# Minibinder edits against the phosphatase NudJ

The target is the phosphatase NudJ from unclassified Porticoccaceae.

Target sequence: MENLVPDKIHLTVATVVRRHDEYLMVRETVDGKEVINQPAGHVEVGEDVLDAAVRETLEETAWDVKITGFIGFSNAKSPTSGITYYRLVFLAEPLHFNNDAELDSDINCAEWMTLDQIRDPSNVPRSDMVYKAIDDYLSGHIFPLEIFHNGL

Starting binder sequence: EIVFSDEVEKEMLKTGKLFPAYDDDGKNPFALVPISTKRKLIKAGLLKELSDKGNKIVVSYKTKKGKRMKATLIEEDGNYRLKMVSKAN

This is the structural model for those sequences.
Amino acid sequence: MENLVPDKIHLTVATVVRRHDEYLMVRETVDGKEVINQPAGHVEVGEDVLDAAVRETLEETAWDVKITGFIGFSNAKSPTSGITYYRLVFLAEPLHFNNDAELDSDINCAEWMTLDQIRDPSNVPRSDMVYKAIDDYLSGHIFPLEIFHNGL
Amino acid sequence: EIVFSDEVEKEMLKTGKLFPAYDDDGKNPFALVPISTKRKLIKAGLLKELSDKGNKIVVSYKTKKGKRMKATLIEEDGNYRLKMVSKAN
């Protein structure tokens, strides 16, 4: 243990889920402050990344979704924790609201928000990655999912 | 365009699936509920109204496991659109 403990890799997924002019967002509390984020979370050991994206969206919002595209891969370092998060951002289509699903304990609510609401100063993003995900989607650069090879 | 029908309402009341909504081709889930359907869902015990402030209503519902959830609905043209879901604390 002492000798060398490799730094943990924080591989995460997030979804941009759009319904008309609204995006599915979550509200969570970080360091006593409420922030907004896309539905997002860690990929689990042995889990395919597309499955992780669907699972995290359901667990955080109660929405079943279908992944339809790949928006981008990027990383950012948390200024408070020093943790680098590697984030795969997917485009998803909402399929249905599952009113038997519960929200994860760390999620305050899931909310459909317009761009004006997302960018309103009263809504503090968890990180710059929240805005980047939306901006990347709006740029029209959506990549095919064929680059993801599950279960190899 | 959003399409809501007697068949959709009957399914909601039968199954407890509270927020189905469809466009013309039935593919876009909008989670809309007509005002008259909300009243039937409350009478059936599937929803409980917690507040009503202008075009905004907060309801609660139970999951199959009995956990109580809250939903915020926005009234638009005689329908409610699902805006937010949260835990009932």

All structures and binding outcomes described here are computational predictions, and none comes from an assay.

## Candidate 1: F30H + K65D + K67M

The predicted consequence of F30H + K65D + K67M is weaker binding than in the starting design, which remains the running best. In a binder loop, F30 rests against target R19 and H20, whereas histidine hydrogen-bonds to H20 and leaves R19. Binder M67 still touches target E102, but D65 places a negative charge beside that glutamate. Repulsion may contribute, although these edits cannot be separated.

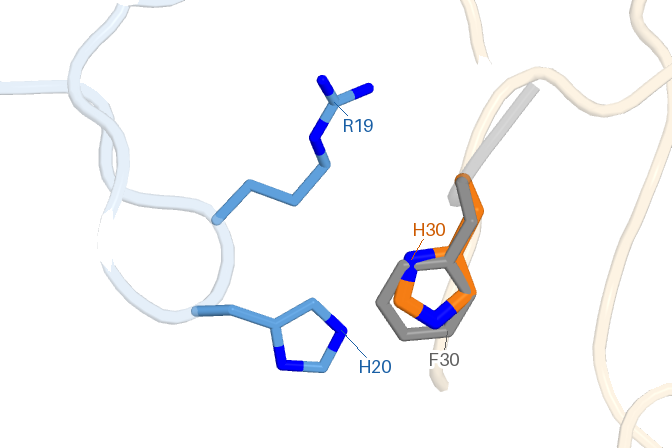
F30H beside target R19 and H20, with the old side chain gray, the new one orange and target residues blue. In every panel, a dashed line is a polar contact in that particular model; some don't hold up in repeat predictions, and the text doesn't count them.

## Candidate 2: K27Y

Under K27Y, the modelled interface becomes neither appreciably stronger nor weaker. The binder's loop lysine has no persistent contact, while tyrosine lies against target L95 and hydrogen-bonds to the backbone of P94 and L95. These additions bring no evident benefit, and the edit is not retained.

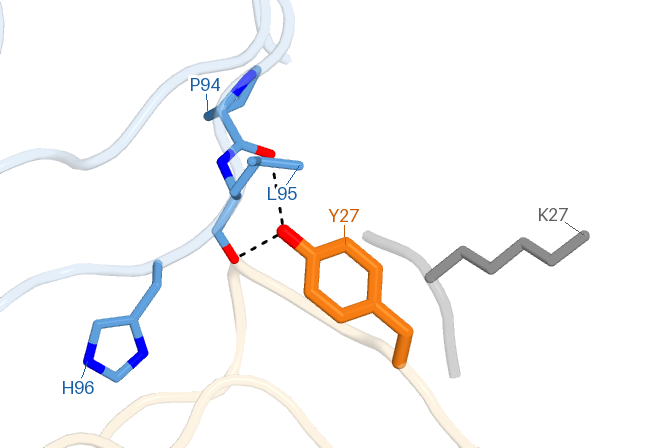
K27Y with target P94, L95 and H96.

## Candidate 3: A21Q + R81Y + K83Y

A21Q + R81Y + K83Y improves predicted binding and becomes the running best. Binder Q21 reaches target H96, which alanine does not. On the binder's fourth strand, R81Y removes both a salt bridge to target E22 and a positive charge close to target R19.

K83Y also gives up a salt bridge to E22, along with side-chain hydrogen bonds to target W112 and Q117. The tyrosine hydrogen-bonds to target E111 and keeps the backbone pairing with W112. Relieved repulsion and the new contacts may together outweigh the losses.

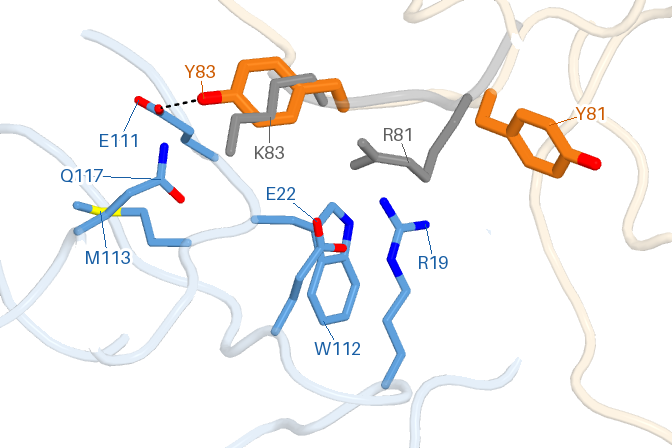
K83Y and R81Y with target R19, E22, E111, W112 and Q117.

## Candidate 4: L18K + K65E + S86A

For L18K + K65E + S86A, predicted binding is much lower, and no reliable complex emerges. In the running best, binder L18 contacts target N99, S86 contacts target C109, and K65 grazes target E102. As in candidate 1, an acid at position 65 could repel E102, but the other edits may matter as much.

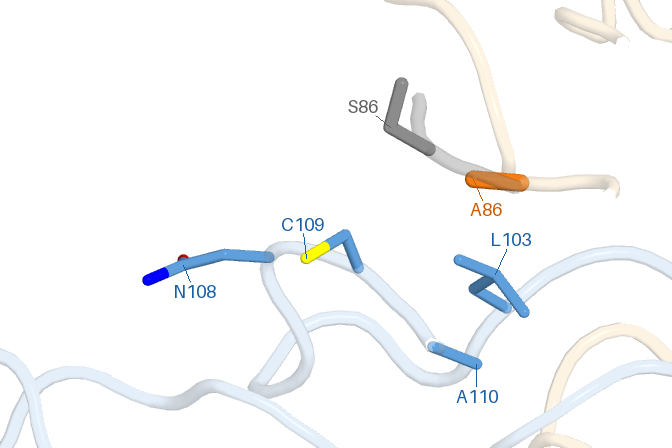
S86A, overlaid on the earlier pose, near target L103, N108, C109 and A110.

## Candidate 5: F30Y + A31V + M69F

The expected consequence of F30Y + A31V + M69F is weakened binding. Binder Y30 loses the contacts with target R19 and H20, and V31 loses alanine's contact with target W63. On the third strand, F69 keeps target L103 and adds E102. Both loop residues grow yet disengage, suggesting that this loop has little room for extra bulk.

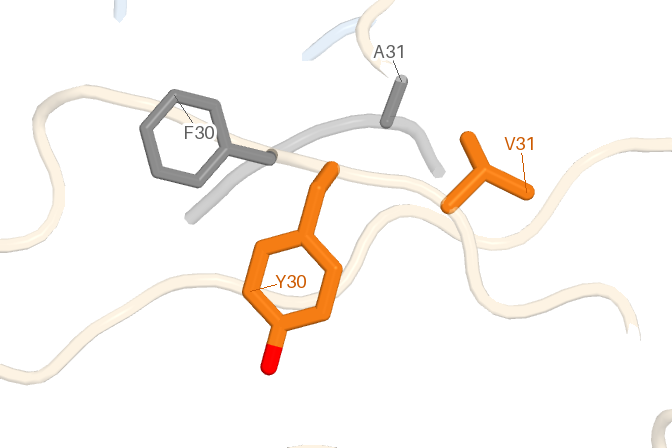
F30Y and A31V, with the old binder overlaid on the new pose and no target residue near enough to draw.

## Candidate 6: T63R

Under T63R, the interface is predicted to become much weaker, with no dependable binding arrangement. Binder T63, on the second strand, sits against target D100. Arginine might seem suited to this acidic loop, but its long side chain may not fit where the compact threonine does.

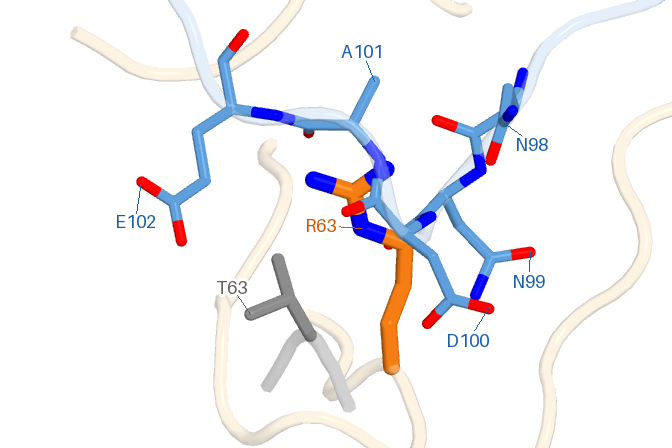
T63R, overlaid on the earlier pose, beside target N98 through E102.

## Candidate 7: Y61F + K64S + K67Q

Y61F + K64S + K67Q weakens computed binding. Binder F61 keeps target N99 and adds F97, S64 adds a side-chain hydrogen bond to target D100, and Q67 bonds to the backbone of target L103. Binder V85, however, loses contact with L103. The largely favorable contact changes do not explain the decline, though removing two lysines near an acidic loop may be costly.

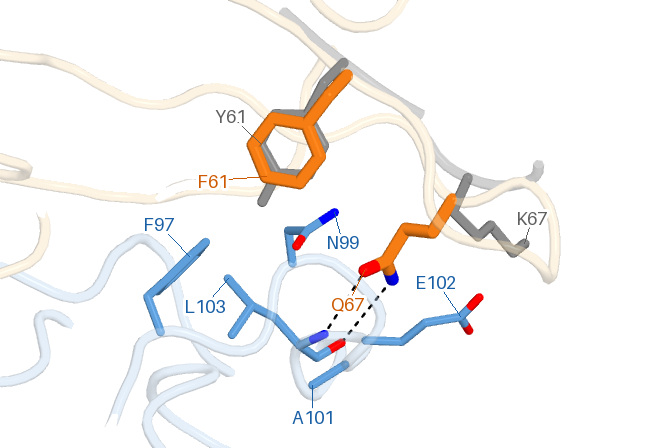
Y61F and K67Q with target F97, N99, E102 and L103.

## Candidate 8: Q21K

For Q21K, predicted binding is higher, and this design becomes the running best. Glutamine and lysine at this binder loop position both lie against target H96, so the local contact does not account for the gain. A positive charge may suit the generally acidic target surface.

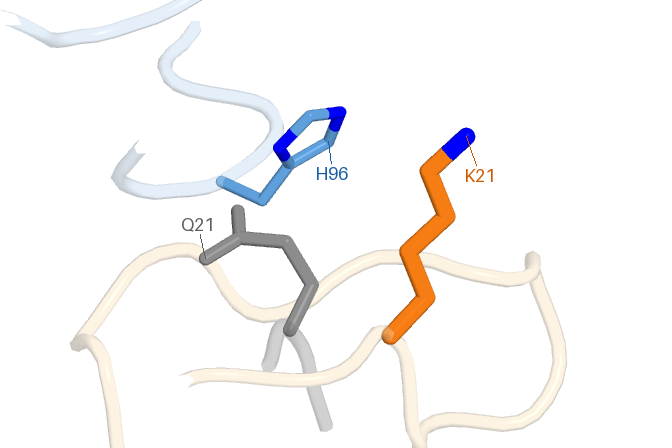
Q21K beside target H96, with the old binder overlaid on the new pose.

## Candidate 9: K21Q + N55D + Y83K

The modelled consequence of K21Q + N55D + Y83K is weakened binding. Binder Q21 loses target H96, and position 55 has no lasting contact before or after. K83 regains the salt bridge to target E22 but gives up tyrosine's contacts with E111. Binder K27 and N28 also release target L95, suggesting that the loop following position 21 loosens.

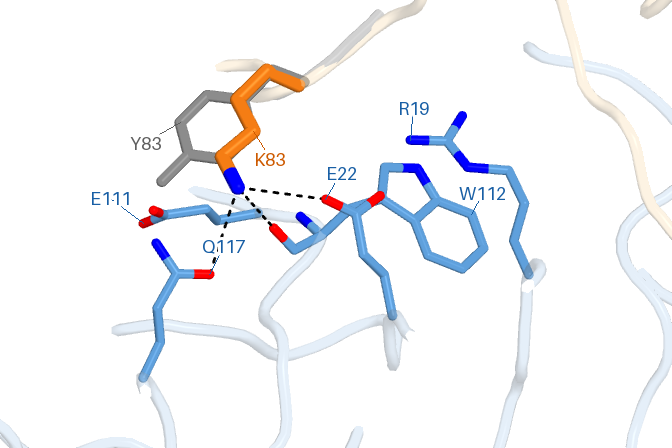
Y83K with target R19, E22, E111, W112 and Q117.

## Candidate 10: K21Q + K27Y + Y83K

Under K21Q + K27Y + Y83K, the computed interface becomes weaker. Binder Q21 hydrogen-bonds to target H96 this time, and K83 again trades target E111 for E22. In the running best, binder K27 now forms a salt bridge with target E93 and rests on L95; tyrosine loses the bridge and only brushes L95. An edit that was neutral earlier may therefore carry a cost here, although the two reversions obscure its share.

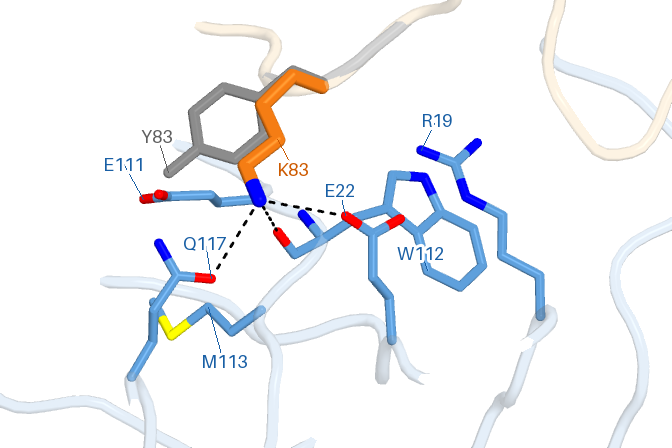
Y83K near target E22, E111, W112, M113 and Q117.

## Candidate 11: K17R + K67R + Y83F

K17R + K67R + Y83F is predicted to weaken binding. The binder's new arginines behave like the lysines they replace, with R17 skimming target N99 and R67 lying against target E102. F83 retains the packing on target E111 and the backbone pairing with W112. Lacking a hydroxyl, it loses the hydrogen bonds that Y83 makes to target E111 and Q117 in the running best, a plausible but unisolated cause.

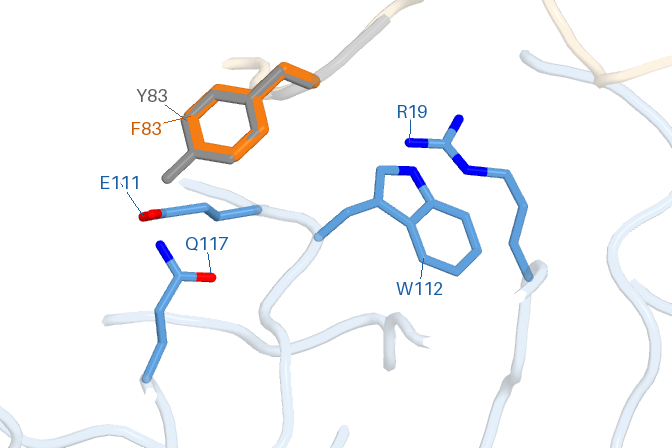
Y83F with target R19, E111, W112 and Q117.

## Candidate 12: L18M + F30H + L82A

For L18M + F30H + L82A, expected binding is lower. Binder M18 preserves the contacts with target N99, while H30 shifts from target H20 toward P94. Shortening binder L82 keeps target F97 in reach but loses W63 and a backbone hydrogen bond to R19. Binder K27 and N28 also detach. Poorer filling of the aromatic patch and a displaced loop may outweigh a new salt bridge between binder E76 and target R19.

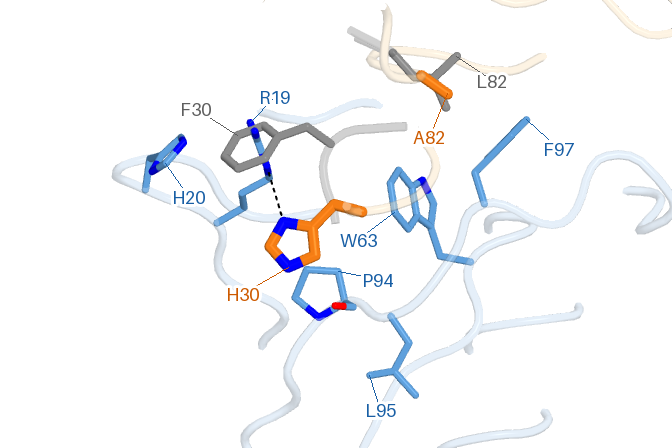
F30H and L82A with target R19, H20, W63, P94 and F97.

## Candidate 13: Y83K

The predicted consequence of Y83K alone is greatly weakened binding, with no trustworthy pose. This isolates the value of binder Y83 in the running best, probably through its packing and hydrogen bonding at target E111. The severity is unexplained, since the starting design and candidates 9 and 10 all form complexes with lysine here.

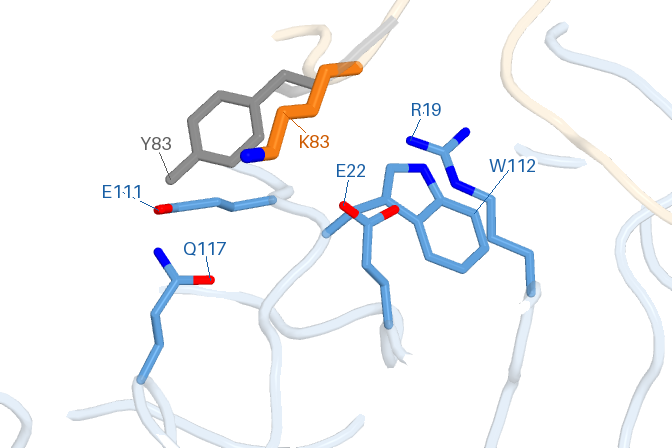
Y83K, overlaid on the earlier pose, near target E22, E111, W112 and Q117.

## Candidate 14: P29Q + Y61S + L82Y

Under P29Q + Y61S + L82Y, the predicted interface becomes far weaker, and the binder cannot be placed with confidence. In the running best, binder P29 contacts target R19 and P94, Y61 covers target N99, and L82 lies against target W63 and F97. A more flexible loop, a lost ring or crowding at position 82 could each be responsible.

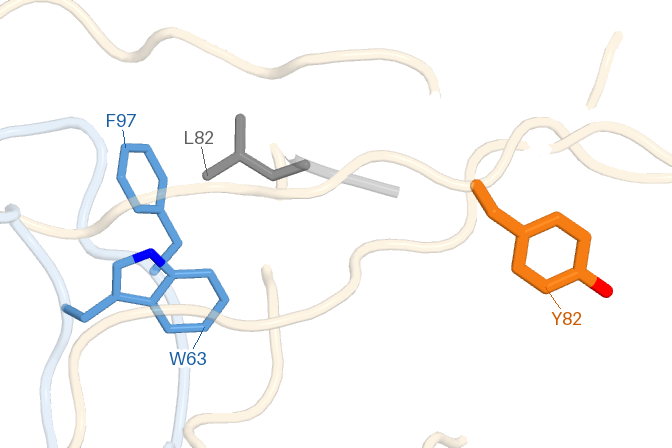
L82Y, overlaid on the earlier pose, beside target W63 and F97.

## Candidate 15: L18F + N28S + K64Q

L18F + N28S + K64Q sharply weakens modelled binding. Binder F18 and Q64 keep their backbone hydrogen bonds to target N99 and D100, respectively, but no longer pack against those residues. S28 loses the backbone pairing with target L95, and neighboring binder K27 and P29 also lose contacts. The decline may reflect loosening across several loops.

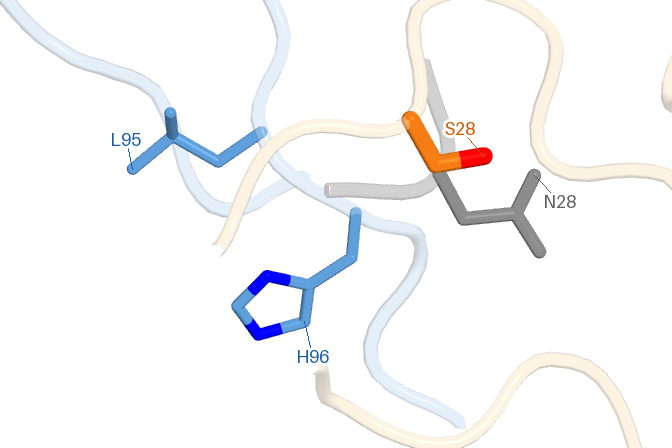
N28S with target L95 and H96.

## Candidate 16: F19Q + Y61S + S86N

For F19Q + Y61S + S86N, predicted binding is much lower, without a credible bound pose. The edits remove the binder rings that cover target F97 and N99 and enlarge the binder residue against target C109. Y61S is shared with candidate 14, which casts suspicion on it, but it is never tested alone.

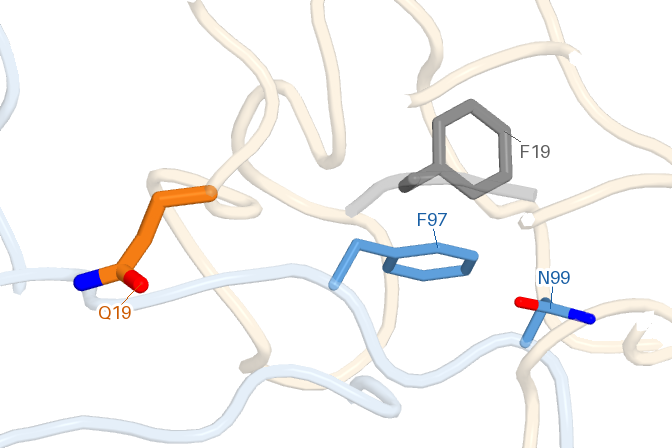
F19Q, overlaid on the earlier pose, beside target F97 and N99.

## Final design

The overall best is candidate 8, which carries A21K + R81Y + K83Y relative to the start. Its interface is modelled with confidence, and it is predicted to bind better than the starting design.

Final binder sequence: EIVFSDEVEKEMLKTGKLFPKYDDDGKNPFALVPISTKRKLIKAGLLKELSDKGNKIVVSYKTKKGKRMKATLIEEDGNYYLYMVSKAN

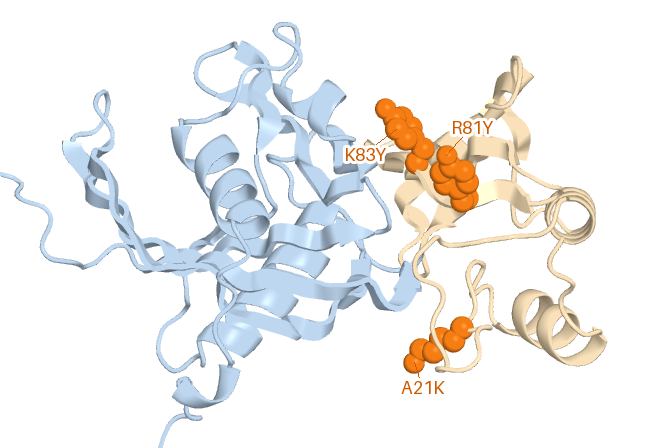
The final complex, with the target pale blue, the binder pale orange and side chains that differ from the start as orange spheres.

## What the predictions favor against NudJ

The predictions favor a binder strand that pairs its backbone with target A110 and W112, here through V85 and Y83. Binder position 83 prefers tyrosine, whose ring and hydroxyl engage target E111 and Q117, over a lysine that can reach target E22. The other preferences isolated by single edits are lysine over glutamine at binder position 21, beside target H96, and threonine over arginine at position 63, beside target D100.

Combined edits give more tentative guidance. They favor keeping nonpolar binder L82, V85 and F19 around target F97, with L18 and aromatic Y61 against target N99. They also favor preserving the binder loop from K27 to A31, which spans target E93 to L95, R19, H20 and W63.

Changes to avoid include an acid at binder position 65 near target E102, a long side chain at 63 and, less certainly, serine at 61 or a change of size at 82. Added hydrogen bonds or salt bridges do not by themselves ensure better predicted binding.